User: What is the target, and where does the binder sit on it?

Model: The target is Alba, an archaeal DNA/RNA-binding protein. The site is a largely hydrophobic helical surface with adjoining loops and an arginine toward either end.

User: Here is the target sequence: MAEVVESKEDENKKSGLQTIYVGTKPLIRYVMAAIALYLNERPNKLKIAARGRAISRAVDVAEVLRTLYLKGILDVEDVKIHTDRIEDKKSPGKTDRVSSMEILLRKKEEVLQRKQS

And this is the starting design, a 74-residue minibinder: QEIEIKFRRDDAEVFRAFVRGLSGDPEIRQVLARFFEEDGGDNTKVVERDDLTIILTRDNGVITLKVTLKEAAQ

The predicted pose of the binder on its target:
Amino acid sequence: MAEVVESKEDENKKSGLQTIYVGTKPLIRYVMAAIALYLNERPNKLKIAARGRAISRAVDVAEVLRTLYLKGILDVEDVKIHTDRIEDKKSPGKTDRVSSMEILLRKKEEVLQRKQS
Amino acid sequence: QEIEIKFRRDDAEVFRAFVRGLSGDPEIRQVLARFFEEDGGDNTKVVERDDLTIILTRDNGVITLKVTLKEAAQ
């Protein structure tokens, strides 16, 4: 489920990096969460994260933000991949390996605003 | 649980991009764009699609957009 709620009132313009955790819900839910976060907080960076089969959906979210919904505003700065360990529900005390990905989006800092003399 | 997006007047570029992503139907795009631009019209607009309902409301120049998913999901 999308973590970000538009009315997160205690985040009074001092928010650092925020992460949208992509799961199995319809893509539009995560897209809307990211857009709401951007419009409400105007962060310089935004992270899209996912594990396992949700990774493909996280890439989809990042790409539609980059190419459509926030075109010209955000770009992909970095992609990190990891192996996470999660508890095996069938064997307490044992862990399973799962792939994870974090996609870092950053506000396009316009070099054009820095006038070359 | 619903997610809403609030668009201010200077968010027009993002609003138009969001509308393009929601529907390829030019009539729907035009209706939503006109709702964003107009003062003094209706303060609520509902747009129905096969898989979702889009509800826009206007209050003090702020456009709130809500999306409700229909049960015909995949």

How do they meet?

Model: All structures and binding changes here come from computation, not measurement. The binder's first strand lays Ile3, Ile5 and Phe7 across target Arg29, Met32, Ile35 and Leu39. Its first helix covers target Tyr69 and nearby residues, its fourth strand reaches target Met32 and Pro26, and its Asp11 pairs with target Arg42. Each step mutates the reference, meaning the best design so far.

User: Is R8K with L69Q a predicted upgrade or downgrade?

Model: A large downgrade, with no reliable pose. In the reference, binder Arg8 only grazes target Leu39, while binder Leu69 rests on target Pro26. Polar glutamine may suit that contact poorly, but the two mutations cannot be separated.

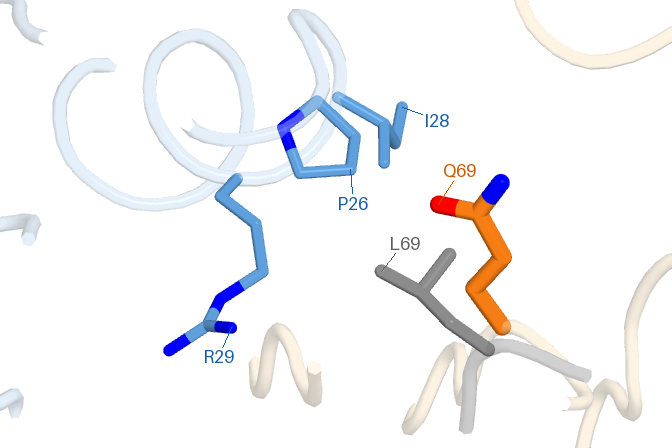
L69Q overlaid on the reference pose near target Pro26, Ile28 and Arg29, with the old side chain gray, the new one orange and target residues blue. Only one of the repeated predictions is pictured each time, with dashes for its possible hydrogen bonds; the text counts only contacts that most of the models share.

User: Do K6R and R8K make the modelled association less stable?

Model: Yes, far less, and no dependable pose emerges. Both binder positions only brush target Leu39, and both keep their charge, so the contacts offer no explanation. R8K recurs here, but is never tested alone.

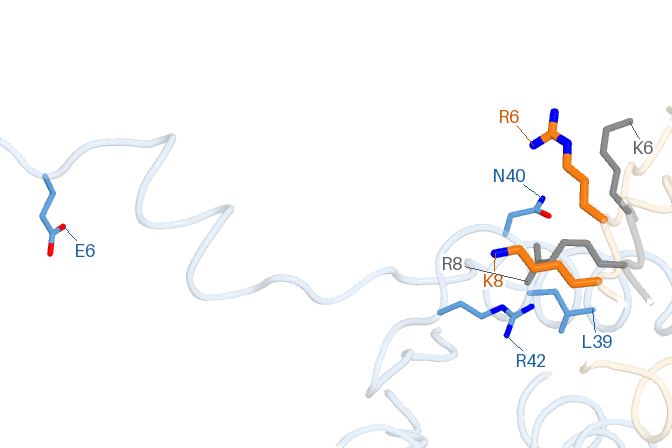
K6R and R8K near target Glu6, Leu39, Asn40 and Arg42.

User: If we swap in F7Y, R20K and L65F, does the binder hold on any differently?

Model: Yes, it is predicted to lose hold badly, and its placement becomes uncertain. Binder Phe7 lies against target Leu39, binder Leu65 skims target Met32, and binder Arg20 has no lasting contact. An added hydroxyl or a bulkier ring could disturb this greasy surface, though neither is isolated.

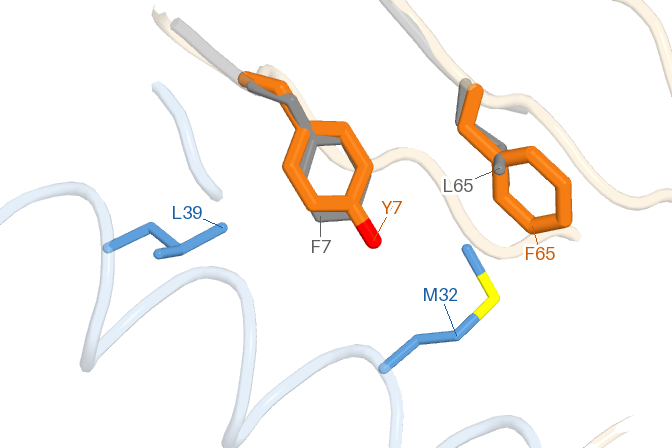
F7Y and L65F overlaid on the reference pose, with target Met32 and Leu39.

User: Are I3T and A17N predicted to strengthen or weaken binding?

Model: To strengthen it, so both enter the reference. On the first strand, Thr3 keeps Ile3's contact with target Met32 but gives up packing against target Arg29. On the first helix, Asn17 touches target Tyr69 as alanine did. Later models show Thr3 hydrogen bonding to target Arg29 and Asn17 to the backbone of target Leu68, so small polar groups may suit these edges.

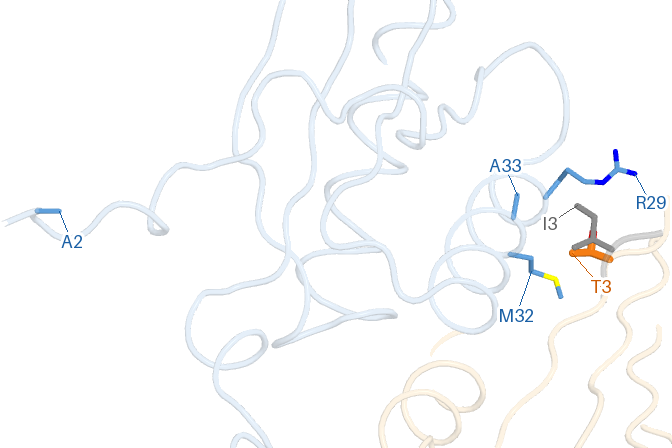
I3T beside target Ala2, Arg29, Met32 and Ala33.

User: Summarise the binding consequence of V14I.

Model: Enhanced predicted binding, and it joins the reference. Val14, on the binder's first helix, contacts target Leu39 and Leu70. Isoleucine keeps Leu70 and trades Leu39 for target Tyr38 and Ile73. Its extra carbon probably fills this hydrophobic recess better.

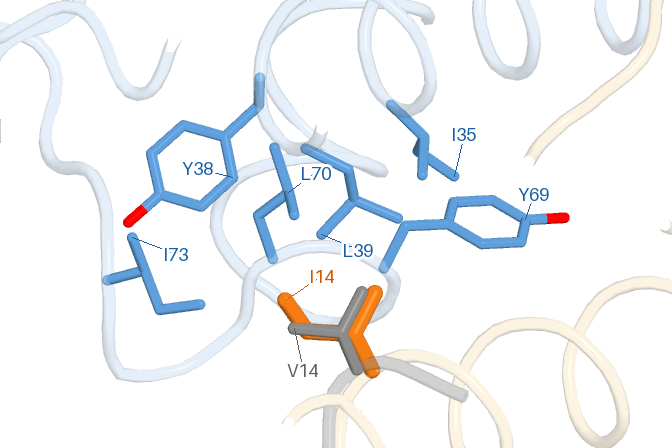
V14I among target Ile35, Tyr38, Leu39, Tyr69, Leu70 and Ile73.

User: Assume D11E and G41P are introduced. Is binding predicted to drop?

Model: Yes, steeply. Glu11, in a binder loop, keeps aspartate's salt bridge to target Arg42 but loses its packing against target Leu39. Binder Arg8 comes close to the like-charged Arg42, and binder Ile14 and Leu69 lose target Tyr38 and Ile28, respectively. Binder position 41 makes no steady contact either way, but proline could strain its loop, so either mutation may be responsible.

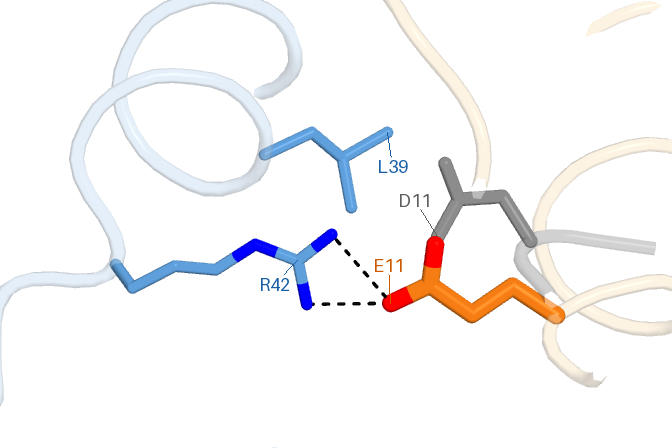
D11E with target Leu39 and Arg42.

User: Is the Q1D, E37D and D39Q variant an upgrade or a downgrade?

Model: A predicted upgrade, and all three are carried forward. Binder Gln1 hardly reaches target Arg29, whereas Asp1 forms a salt bridge and a backbone hydrogen bond with it. Binder positions 37 and 39 have no stable contact before or after. Charge pairing is the likeliest explanation, though this step does not isolate it.

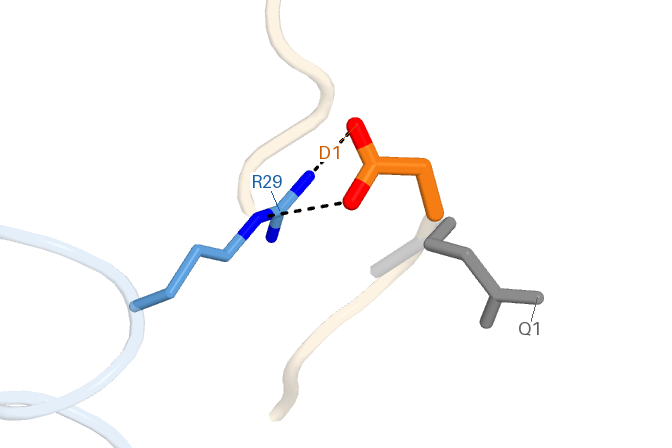
Q1D beside target Arg29.

User: Do D1R, D10K and V67K make the association less stable?

Model: Yes, much less stable in the prediction. Binder Arg1 loses both bonds to target Arg29 and now shares its charge. Binder Lys10 drops aspartate's faint touch on target Ser117. On the fourth strand, Lys67 loses valine's backbone hydrogen bond to target Arg29 and lies against target Ile28 and Met32, plausibly a poor home for a charge.

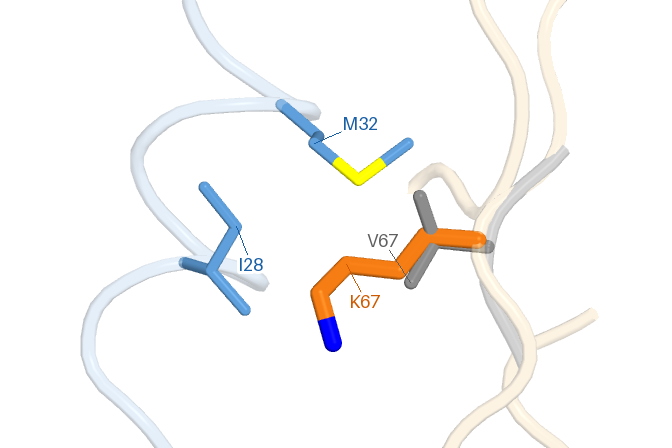
V67K with target Ile28 and Met32.

User: With L22F swapped in, does the binder hold on any differently?

Model: Not really; predicted binding is about the same, and the reference stays. Leu22, on the binder's first helix, grazes target Ile28 and Tyr69, while phenylalanine makes no steady contact. Binder Phe18 loses target Ile28, and binder Asp1 and Val67 lose their backbone hydrogen bonds to target Arg29. The contacts do not explain why this costs so little.

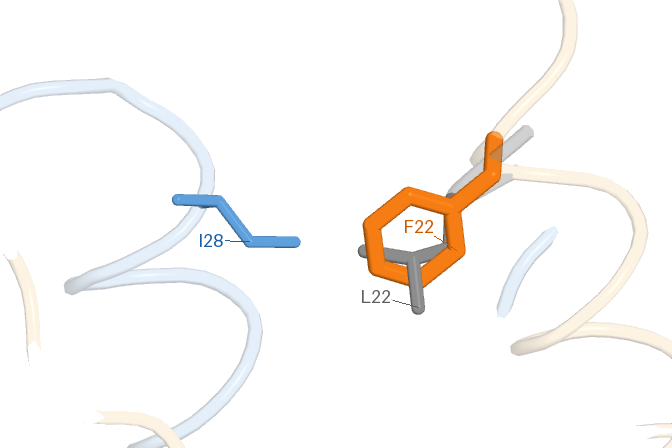
L22F near target Ile28.

User: Would N17W, V67A and L69Y strengthen or weaken binding?

Model: They are predicted to weaken it greatly. Binder Trp17 lies against target Leu68 and Tyr69 but lacks asparagine's hydrogen bond. Binder Ala67 scarcely reaches target Met32 and loses the backbone bond to Arg29. Binder Tyr69 keeps target Arg29 but exchanges Pro26 and Ile28 for Met32. Binder Ile5 leaves target Met32 and Ile35 for Leu39, and new backbone bonds to target Asn40 apparently fail to compensate.

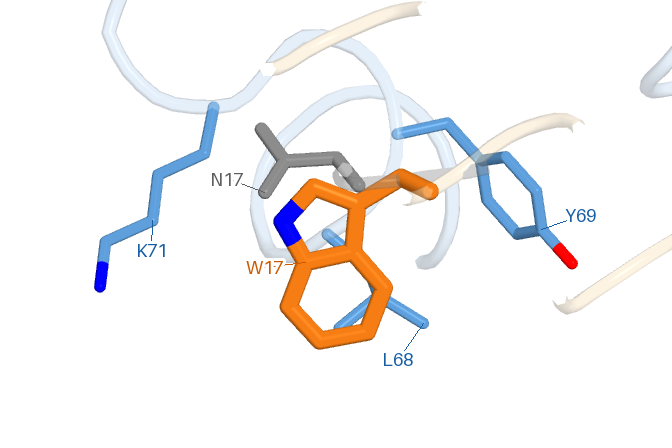
N17W near target Leu68, Tyr69 and Lys71.

User: What is the binding consequence of F18Y?

Model: Greatly reduced predicted binding. Phe18, on the binder's first helix, nestles among target Ile28, Met32, Ile35 and Tyr69. Tyrosine keeps only Met32 and Ile35, and the pose shifts: binder Thr3 and Ile5 leave target Met32, while binder Glu4 and Lys6 gain backbone bonds to target Asn40. The pocket probably cannot accommodate the added hydroxyl.

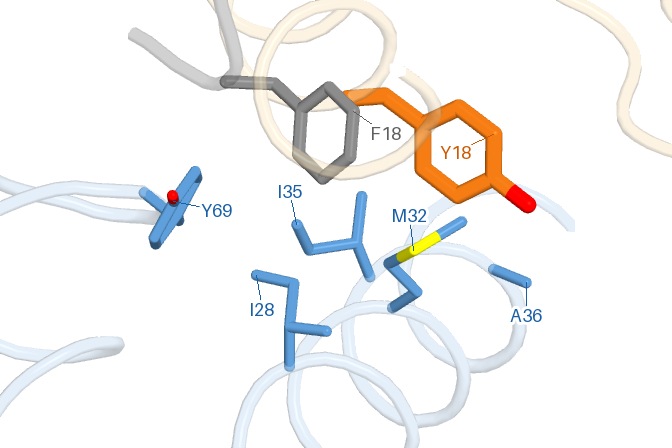
F18Y among target Ile28, Met32, Ile35, Ala36 and Tyr69.

User: Suppose I5L, D10A and R20F are introduced. Does predicted binding drop?

Model: Yes, it drops. Binder Leu5 keeps target Ile35 and Ala36 but loses Met32, perhaps because it branches differently from isoleucine. Binder Ala10 gives up a marginal contact with target Ser117, and binder Phe20 settles against target Leu68, which arginine only brushed. Binder Phe18 loses target Ile28, and the backbone bonds to target Arg29 disappear.

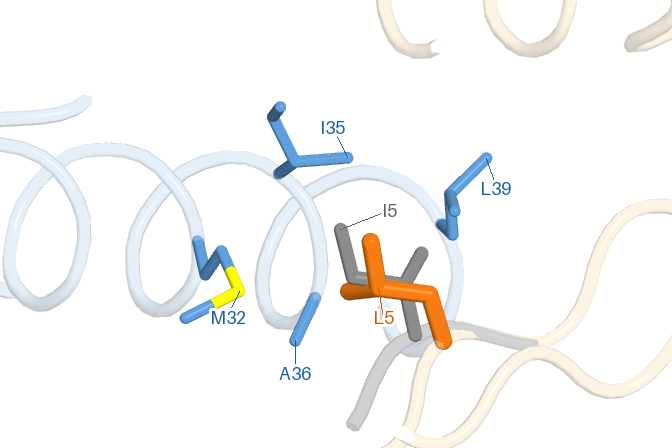
I5L with target Met32, Ile35, Ala36 and Leu39.

User: Is T44R an upgrade or a downgrade?

Model: Neither; it is a predicted sideways move and is not kept. Position 44, on the binder's second strand, has no lasting target contact as threonine or arginine, which probably explains the tolerance.

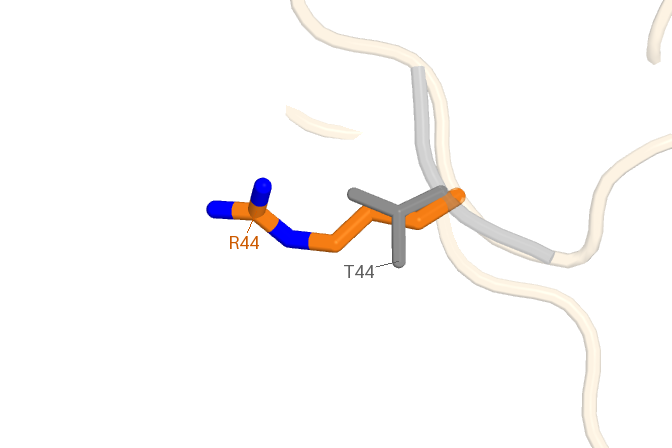
T44R, with no target residue close enough to be drawn.

User: Do E2R and I5K destabilise the association?

Model: Yes, severely in the prediction, leaving no trustworthy pose. Binder Glu2 sits just within reach of target Arg29, so arginine there could be repelled. Binder Ile5 covers target Met32, Ile35 and Ala36, where lysine would probably bury an unpaired charge.

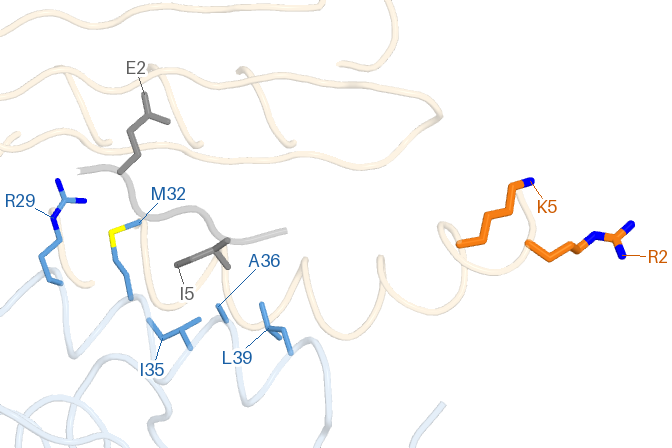
I5K and E2R overlaid on the reference pose, with target Arg29, Met32, Ile35, Ala36 and Leu39.

User: If we swap in D1L, does the hold change?

Model: Yes, the predicted hold weakens. Binder Leu1 rests against target Arg29, but aspartate's salt bridge and backbone bond are gone, as is the backbone bond from binder Val67. This lone mutation supports the inference that position 1 benefits from negative charge.

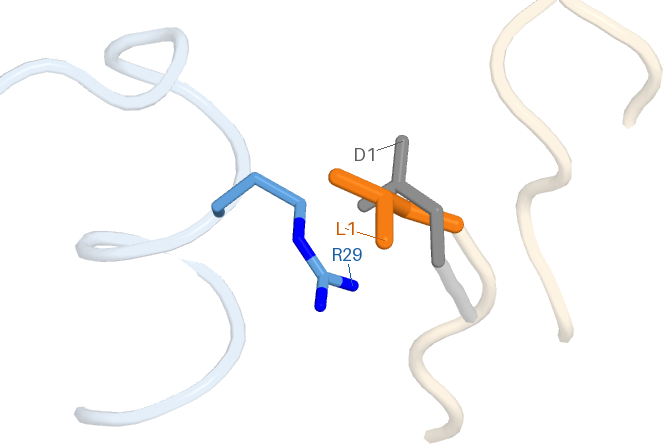
D1L beside target Arg29.

User: Is D1L with D11M and L22H predicted to strengthen or weaken binding?

Model: To weaken it greatly, with no credible pose. The binder loses the acids that pair with target Arg29 and Arg42, and gains a polar histidine where its Leu22 skirted target Ile28 and Tyr69. The drop exceeds that for D1L alone, so D11M, L22H or both probably add to it.

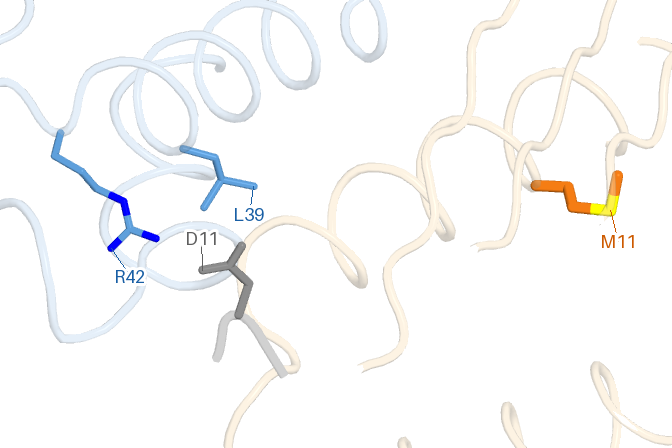
D11M overlaid on the reference pose, with target Leu39 and Arg42.

User: Which design comes out best?

Model: The one carrying Q1D, I3T, V14I, A17N, E37D and D39Q. It has a confidently modelled interface and far better predicted binding than the start.

Its sequence is: DETEIKFRRDDAEIFRNFVRGLSGDPEIRQVLARFFDEQGGDNTKVVERDDLTIILTRDNGVITLKVTLKEAAQ

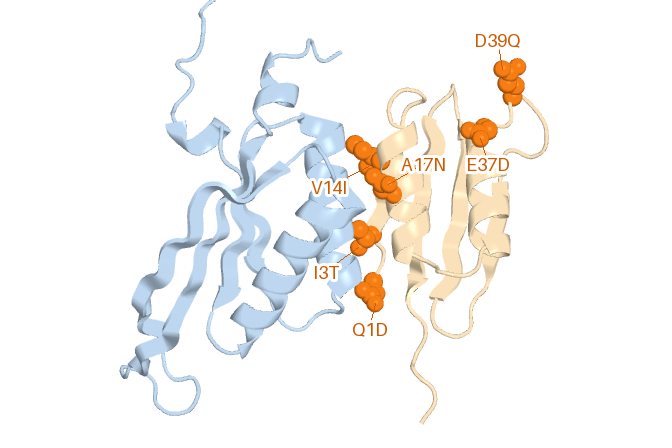
The final complex, with the target pale blue, the binder pale orange and side chains that differ from the start as orange spheres.

User: What does this target want from a binder?

Model: The predictions favor a close-fitting hydrophobic center. Binder Ile5 and Phe18 cover the patch around target Met32 and Ile35, Phe7 covers target Leu39, and Ile14 reaches target Tyr38, Leu70 and Ile73. Binder Val67 and Leu69 extend the packing from target Met32 to Pro26.

At the rim, they favor aspartates at binder positions 1 and 11, facing target Arg29 and Arg42, and small polar residues at binder positions 3 and 17. Binder Gly21 adds a backbone hydrogen bond to target Tyr69.

They argue against a hydroxyl on binder Phe18 and against replacing binder Asp1 with leucine. Less certainly, since those mutations come in groups, they disfavor charges in the hydrophobic center and positive side chains near the target's arginines.